# Reshaping an antibody interface with an HMA domain-containing protein

The starting design was an antibody Fv modelled against a helix and a neighbouring strand of an HMA domain-containing protein from Methanosarcinales.

Target: MVMRTLEIRKIRFLIPHDRIDDVVSRIKEINKALEITVKGDEVQVAGDLRNAKMRKSILKLLWGESYG

Starting design: VH: QVQLQQSGAEVMKPGASVKISCKGTGYSVKRAAIEWVKQRPGHGLERIGEIMPLMGNVNYNEKFRGKATFTADKSSKTAYMQLSSLTSEDSAVYYCARGDYLESPMDYWGQGTSVTVSS VL: DVLMTQTPLSLPVSLGDQASISCRSSQSLLDSDGNTDLEWYLQKPGQSPKLLIYKASNRASGVPDRFSGSGSGTDFTLKISRVEAEDLGVYYCFQPYYLPFTFGGGTKLEIK

Here is the predicted structure of the unmutated complex.
Amino acid sequence: MVMRTLEIRKIRFLIPHDRIDDVVSRIKEINKALEITVKGDEVQVAGDLRNAKMRKSILKLLWGESYG
Amino acid sequence: QVQLQQSGAEVMKPGASVKISCKGTGYSVKRAAIEWVKQRPGHGLERIGEIMPLMGNVNYNEKFRGKATFTADKSSKTAYMQLSSLTSEDSAVYYCARGDYLESPMDYWGQGTSVTVSS
Amino acid sequence: DVLMTQTPLSLPVSLGDQASISCRSSQSLLDSDGNTDLEWYLQKPGQSPKLLIYKASNRASGVPDRFSGSGSGTDFTLKISRVEAEDLGVYYCFQPYYLPFTFGGGTKLEIK
């Protein structure tokens, strides 16, 4: 069995404070395996983002919620 | 309107490092991504990866991981690509181009920076 | 990686001719919303590439209507209804859907 190399990406966005809990919850619904770190308004999403459908769903969500 | 101005041509020795700049005007960094594209003579176009200047997010084609390093200064709207451990295969014209983090088309391109690696 | 195969490699034409350039992807580029992420770029001699078409069929700002893109899934075509001298150069298709994002090998449009 050949182990696959995972592509780990870290993506940081500014999310309004009152939106963070909902955004984090929605990211986890898309992919539970993603690691989410919150520091102030900064939300970092880390993990394997090679899957096109999953990646575009996350980017589209963040497009609608992020500021900066 | 939107303009991307790249740094000038570079002639380098094998094993050296080079840093190419891409200064933008006329656009917001808020949702921008700066793409980097390599063109070797006779080999067409090859996307290296991107940087999102606002937060510094980077994405590399795995082929270029360890070869290329992206940085950005969002206040000056300048993106940088450093190429390390140069070989003759790194001799190319390098372009920067603007997209966004929804992976929109590269609608504005810099003029290109020629890098020549020779002994 | 998704392989983008362009044909022909070289397309000699006379001014005023119609030209047709093919691009085929090794995987379907059709998304769940029914959109297809396929782009066309023109690189004129001595210049940077310039966006012509995005999402298979949408012309970018300032692109003349003699350019049209079509196709879905894996097979795509760029047509030029009447070739003008400023259309000469190398045409690249590009897919921004599967990482890593990849270009086709290029099609050189040139005068007979």

CDR-H3 lay along the helix, meeting target Leu59 and Trp63 with hydrophobic side chains and target Arg55 and Lys56 with an acidic one. CDR-H2 hydrogen-bonded to the strand at target Arg12, while the light chain approached the start of the helix. Numbering is sequential along each chain. All structures and outcomes were computed, and none was confirmed by experiment. Each step modified the template, meaning the best design up to that point.

## 1. Heavy-chain p.Arg31Tyr and p.Tyr101Trp

Heavy-chain Arg31 touched target Trp63 and hydrogen-bonded to its backbone, while heavy-chain Tyr101 contacted target Phe13, Trp63 and Ser66. With tyrosine and tryptophan in their places, binding was expected to fall. The variant could not be placed reliably, leaving the cause unclear.

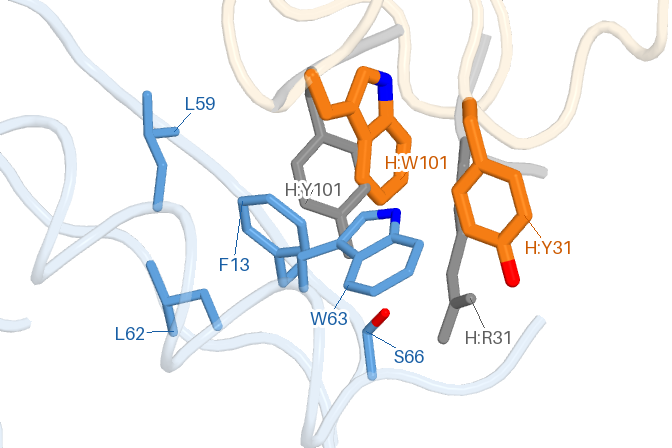
Heavy-chain p.Arg31Tyr and p.Tyr101Trp near target Phe13, Trp63 and Ser66, with old side chains gray, new ones orange and target residues blue. The close-ups each come from a single predicted structure, whose polar contacts are dashed; a bond that most other predictions lack is treated as absent in the text.

## 2. Heavy-chain p.Leu102Ile and p.Glu103Gln

Heavy-chain Leu102 rested against target Leu59, Lys60 and Trp63, and its neighbour Glu103 formed salt bridges with target Arg55 and Lys56. The variant underperformed the template in predicted binding. No dependable pose emerged; either the lost charge or the altered branching could have mattered.

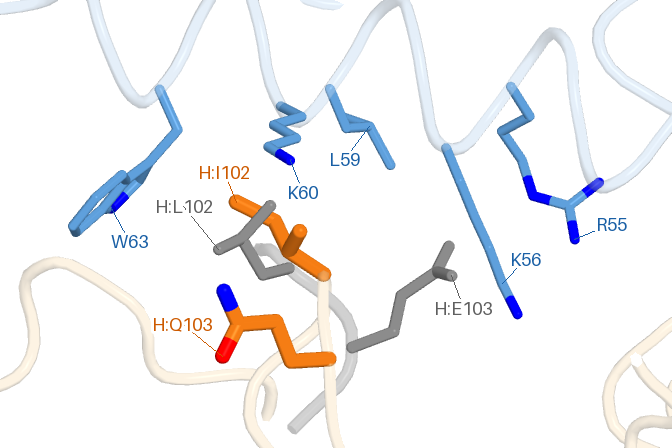
Heavy-chain p.Leu102Ile and p.Glu103Gln near target Arg55, Lys56, Leu59 and Trp63.

## 3. Heavy-chain p.Lys30Tyr and light-chain p.Tyr97Val

Heavy-chain Lys30 grazed target Ser66. Light-chain Tyr97 touched target Ala52, and its backbone hydrogen-bonded to target Arg55. Together, the changes were predicted to reduce affinity sharply. The pose was too uncertain to implicate either.

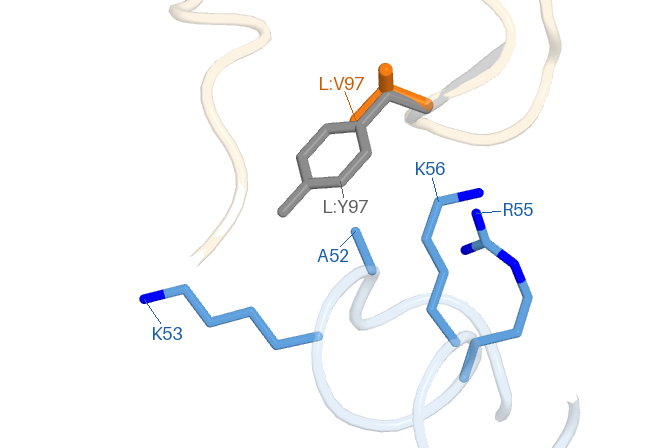
Light-chain p.Tyr97Val, overlaid on the template's pose, near target Ala52 and Arg55.

## 4. Heavy-chain p.Gly56Asn and p.Tyr101His

Heavy-chain Gly56 lightly brushed target Arg12, and heavy-chain Tyr101 still met target Phe13, Trp63 and Ser66. Computed binding scarcely changed, so the template stayed. The new asparagine's backbone hydrogen-bonded to target Arg12, while histidine kept only the contact with target Trp63. Gain and loss may have cancelled.

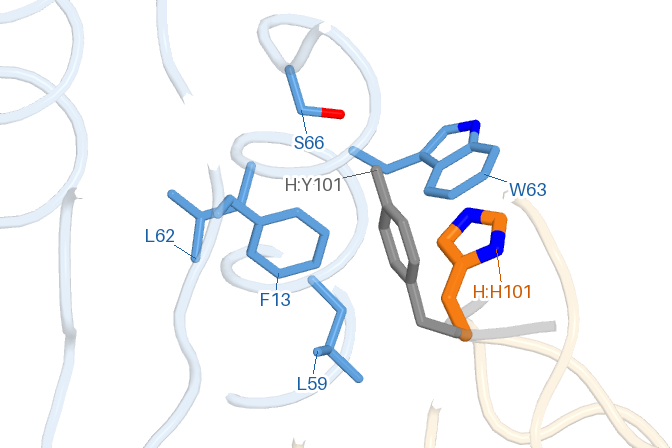
Heavy-chain p.Tyr101His near target Phe13, Trp63 and Ser66.

## 5. Heavy-chain p.Leu54Ile and light-chain p.Tyr98His

Heavy-chain Leu54 touched target Gly68; light-chain Tyr98 had no consistent partner. The prediction flagged the pair as possibly neutral for affinity, and it was not retained. Neither new residue held a steady contact, although light-chain Ser32 now reached target Lys53.

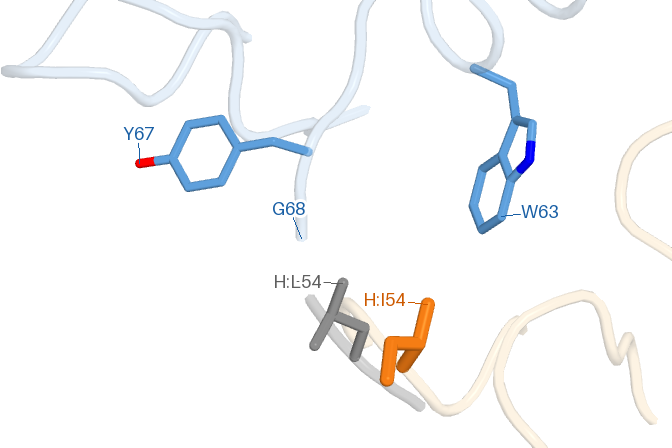
Heavy-chain p.Leu54Ile near target Trp63, Tyr67 and Gly68.

## 6. Heavy-chain p.Gly56Ser and light-chain p.Tyr98Glu

Heavy-chain Gly56 only skimmed target Arg12, and light-chain Tyr98 was unengaged. The predicted effect on binding was favorable, and the variant became the template. Serine found no stable partner, but glutamate lay against target Arg50, and light-chain Leu99 gained contacts with target Arg9 and Arg50. An acid plausibly suited this basic patch, though neither change was tested alone.

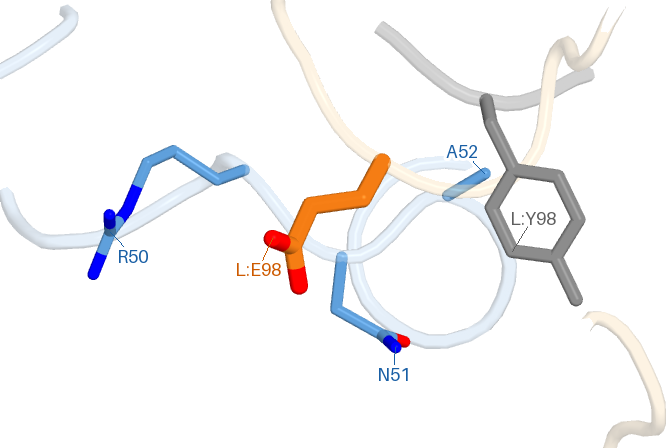
Light-chain p.Tyr98Glu near target Arg50, Asn51 and Ala52.

## 7. Heavy-chain p.Met55Tyr and light-chain p.Tyr97Gln

Heavy-chain Met55 touched target Arg12, Leu14 and Glu42, its backbone hydrogen-bonding to that arginine. Light-chain Tyr97 now shared a backbone hydrogen bond with target Ala52. Binding was expected to rise, and both changes entered the template.

Both hydrogen bonds survived. The new tyrosine met target Phe13, Leu14 and Ser66, while heavy-chain Tyr101 lost touch with target Trp63. A ring may have covered the hydrophobic strand residues better, but glutamine could also have contributed.

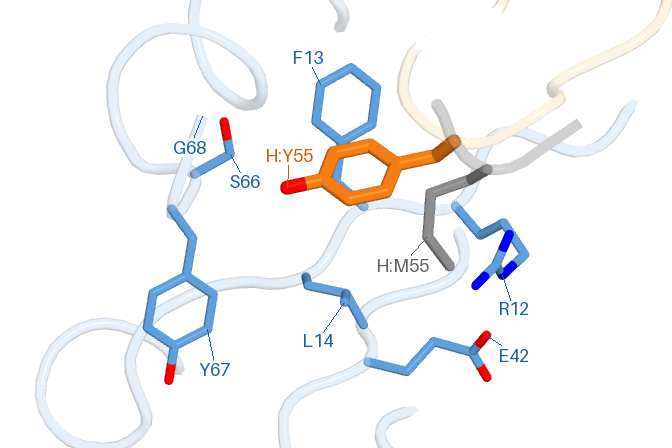
Heavy-chain p.Met55Tyr near target Arg12, Phe13, Leu14 and Ser66.

## 8. Heavy-chain p.Asn57Lys and p.Tyr101Met

Heavy-chain Asn57 touched target Ile11 and hydrogen-bonded to the backbone of target Arg12; heavy-chain Tyr101 rested on target Leu59. This variant fell far short of the template in modelled binding and had no trustworthy pose. Lysine may have been unable to replace the amide's bond, although methionine's share was unknown.

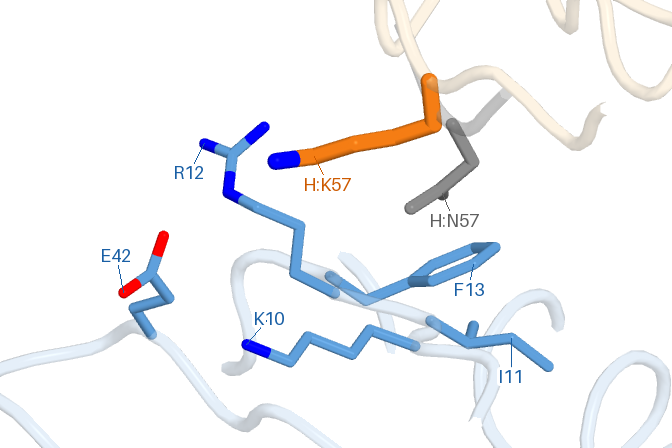
Heavy-chain p.Asn57Lys, overlaid on the template's pose, near target Ile11 and Arg12.

## 9. Heavy-chain p.Tyr101Phe

Heavy-chain Tyr101 contacted only target Leu59. Removing its hydroxyl was predicted to enhance affinity, and the change joined the template. Phenylalanine nestled against target Phe13, Leu59 and Trp63, suggesting that a wholly nonpolar ring suited this hydrophobic cluster.

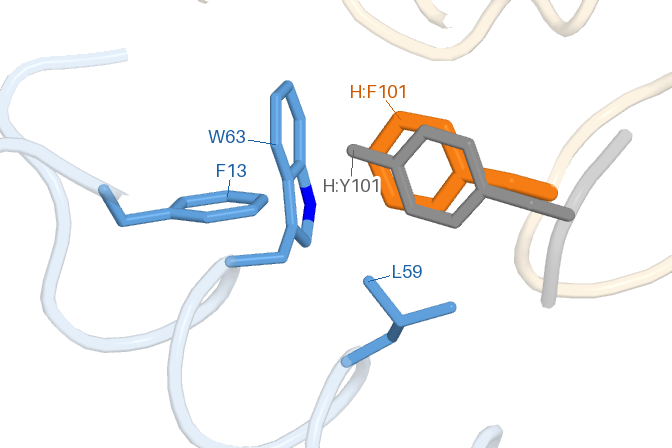
Heavy-chain p.Tyr101Phe near target Phe13, Leu59 and Trp63.

## 10. Heavy-chain p.Asn57Phe

Heavy-chain Asn57 still engaged target Ile11 and the backbone of target Arg12. The prediction flagged a possible large loss of affinity. Phenylalanine touched target Ile8 and Ile11 but could not supply the hydrogen bond. Elsewhere, heavy-chain Tyr55 lost its bond to target Arg12, heavy-chain Glu50 its salt bridge with target Arg55, and heavy-chain Leu54 its contact with target Trp63. The small amide probably helped position the whole loop.

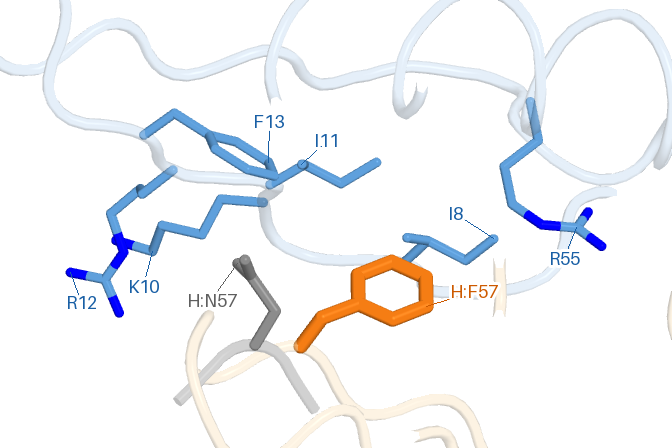
Heavy-chain p.Asn57Phe near target Ile8, Ile11 and Arg12.

## 11. Heavy-chain p.Lys30Ser

Heavy-chain Lys30 now leaned on target Trp63. Shortening it had essentially no computed effect on binding, and the template stayed. Serine's backbone hydrogen-bonded to that tryptophan, perhaps offsetting the packing lost there by lysine and heavy-chain Leu54.

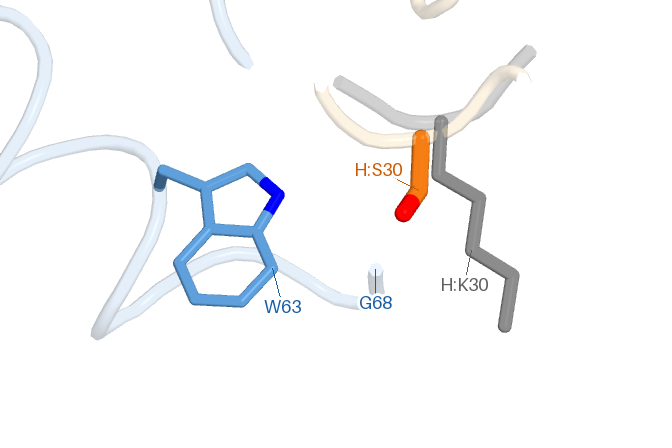
Heavy-chain p.Lys30Ser near target Trp63 and Gly68.

## 12. Heavy-chain p.Tyr55Phe and light-chain p.Asp33Tyr

Heavy-chain Tyr55 engaged target Arg12, Phe13 and Leu14, while light-chain Asp33 formed a salt bridge with target Lys53. The variant greatly underperformed the template in predicted binding. Phenylalanine preserved the strand contacts, whereas the new tyrosine touched target Lys53 without pairing its charge. The missing salt bridge was the likelier cause, though it was not isolated.

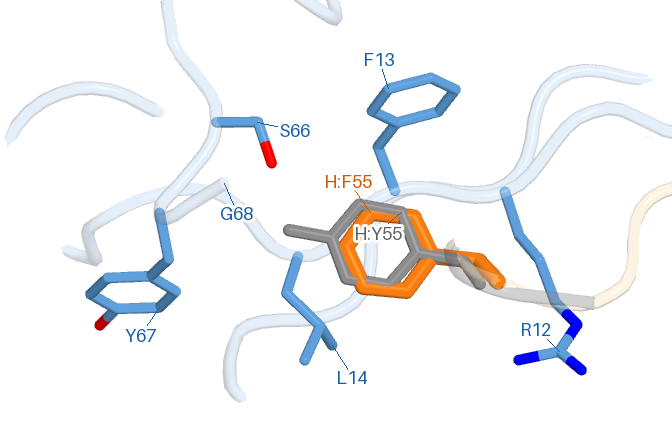
Heavy-chain p.Tyr55Phe near target Arg12, Phe13 and Leu14.

## 13. Light-chain p.Pro100Val

Light-chain Pro100 made only glancing contact with target Arg9. Valine was predicted to reduce affinity substantially. It had no steady partner, and although light-chain Ser32 gained a hydrogen bond to target Lys53, light-chain Glu98 lost its packing against target Arg50 and heavy-chain Glu50 its salt bridge with target Arg55. Proline's rigidity may have held CDR-L3 in shape.

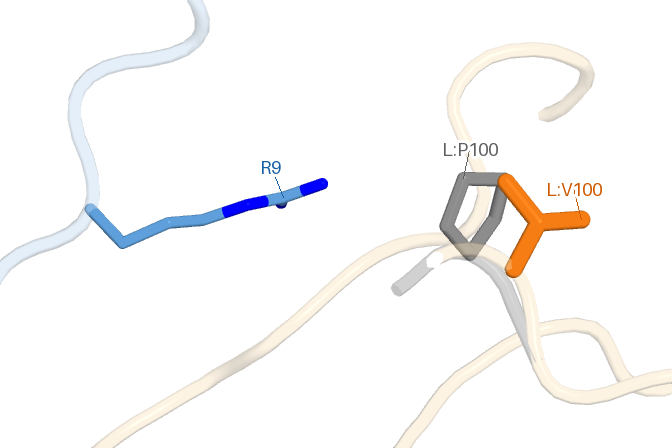
Light-chain p.Pro100Val near target Arg9.

## 14. Heavy-chain p.Leu54Thr

Heavy-chain Leu54 lay against target Trp63 and Gly68. Computed binding decreased steeply, and threonine held neither contact. Lost contacts alone did not explain this, since steps 5 and 11 had each shed one with little effect. Hydrophobic bulk, which isoleucine had retained, may have mattered more.

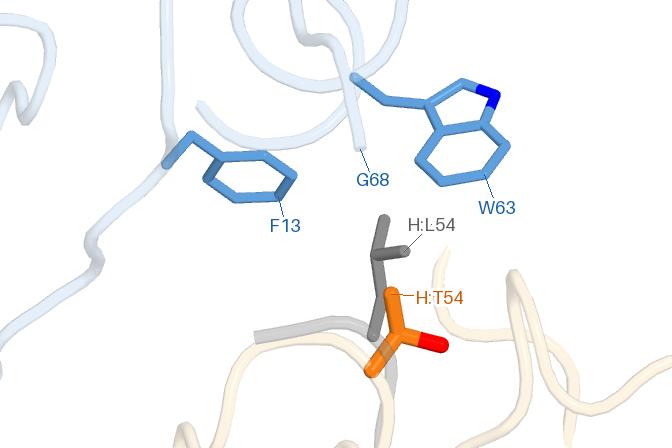
Heavy-chain p.Leu54Thr near target Phe13, Trp63 and Gly68.

## 15. Heavy-chain p.Asn57Trp and p.Phe101Gly

Heavy-chain Asn57 met target Ile11 and Arg12, and heavy-chain Phe101 met target Phe13, Leu59 and Trp63. The prediction flagged a possibly severe affinity loss, and the template stayed. No reliable pose was found, but removing both the amide and the ring plausibly disturbed two anchors.

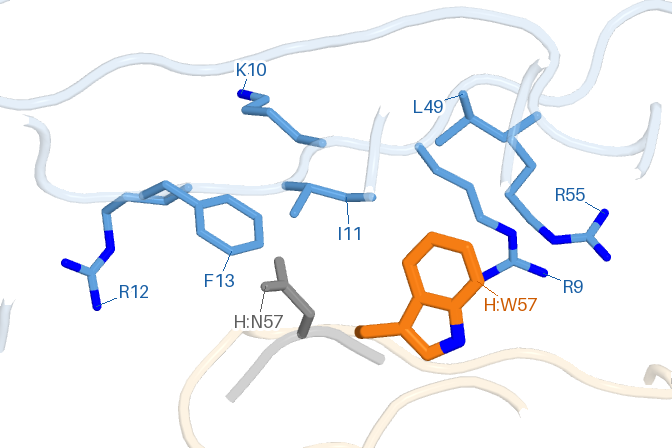
Heavy-chain p.Asn57Trp near target Ile11, Arg12 and Phe13.

## The resulting design

The best design came from step 9 and was predicted to bind far better than the start. It carried heavy-chain p.Met55Tyr, p.Gly56Ser and p.Tyr101Phe with light-chain p.Tyr97Gln and p.Tyr98Glu, and its interface was modelled with confidence.

Final design: VH: QVQLQQSGAEVMKPGASVKISCKGTGYSVKRAAIEWVKQRPGHGLERIGEIMPLYSNVNYNEKFRGKATFTADKSSKTAYMQLSSLTSEDSAVYYCARGDFLESPMDYWGQGTSVTVSS VL: DVLMTQTPLSLPVSLGDQASISCRSSQSLLDSDGNTDLEWYLQKPGQSPKLLIYKASNRASGVPDRFSGSGSGTDFTLKISRVEAEDLGVYYCFQPQELPFTFGGGTKLEIK

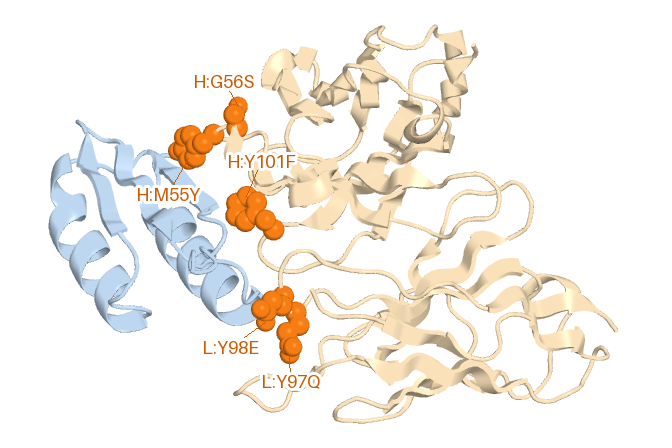
The final complex, with the target pale blue, the binder pale orange and side chains differing from the start as orange spheres.

## What this target wanted from a binder

The predictions favored nonpolar coverage of target Phe13, Leu59 and Trp63, supplied by heavy-chain Phe101, Leu102 and Leu54. Along the strand, they favored the small amide of heavy-chain Asn57, bonded to the backbone of target Arg12, with heavy-chain Tyr55 covering target Phe13 and Leu14. Around this core, the preferred design paired acids with basic residues: light-chain Asp33 with target Lys53, light-chain Glu98 with target Arg50, and heavy-chain Glu50 with target Arg55.

The predictions disfavored bulky replacements for heavy-chain Asn57, a small polar residue in place of heavy-chain Leu54, and valine in place of light-chain Pro100, even though that proline hardly met the target. Removing the charge of light-chain Asp33 or heavy-chain Glu103 also looked risky, although each was tested only alongside another change.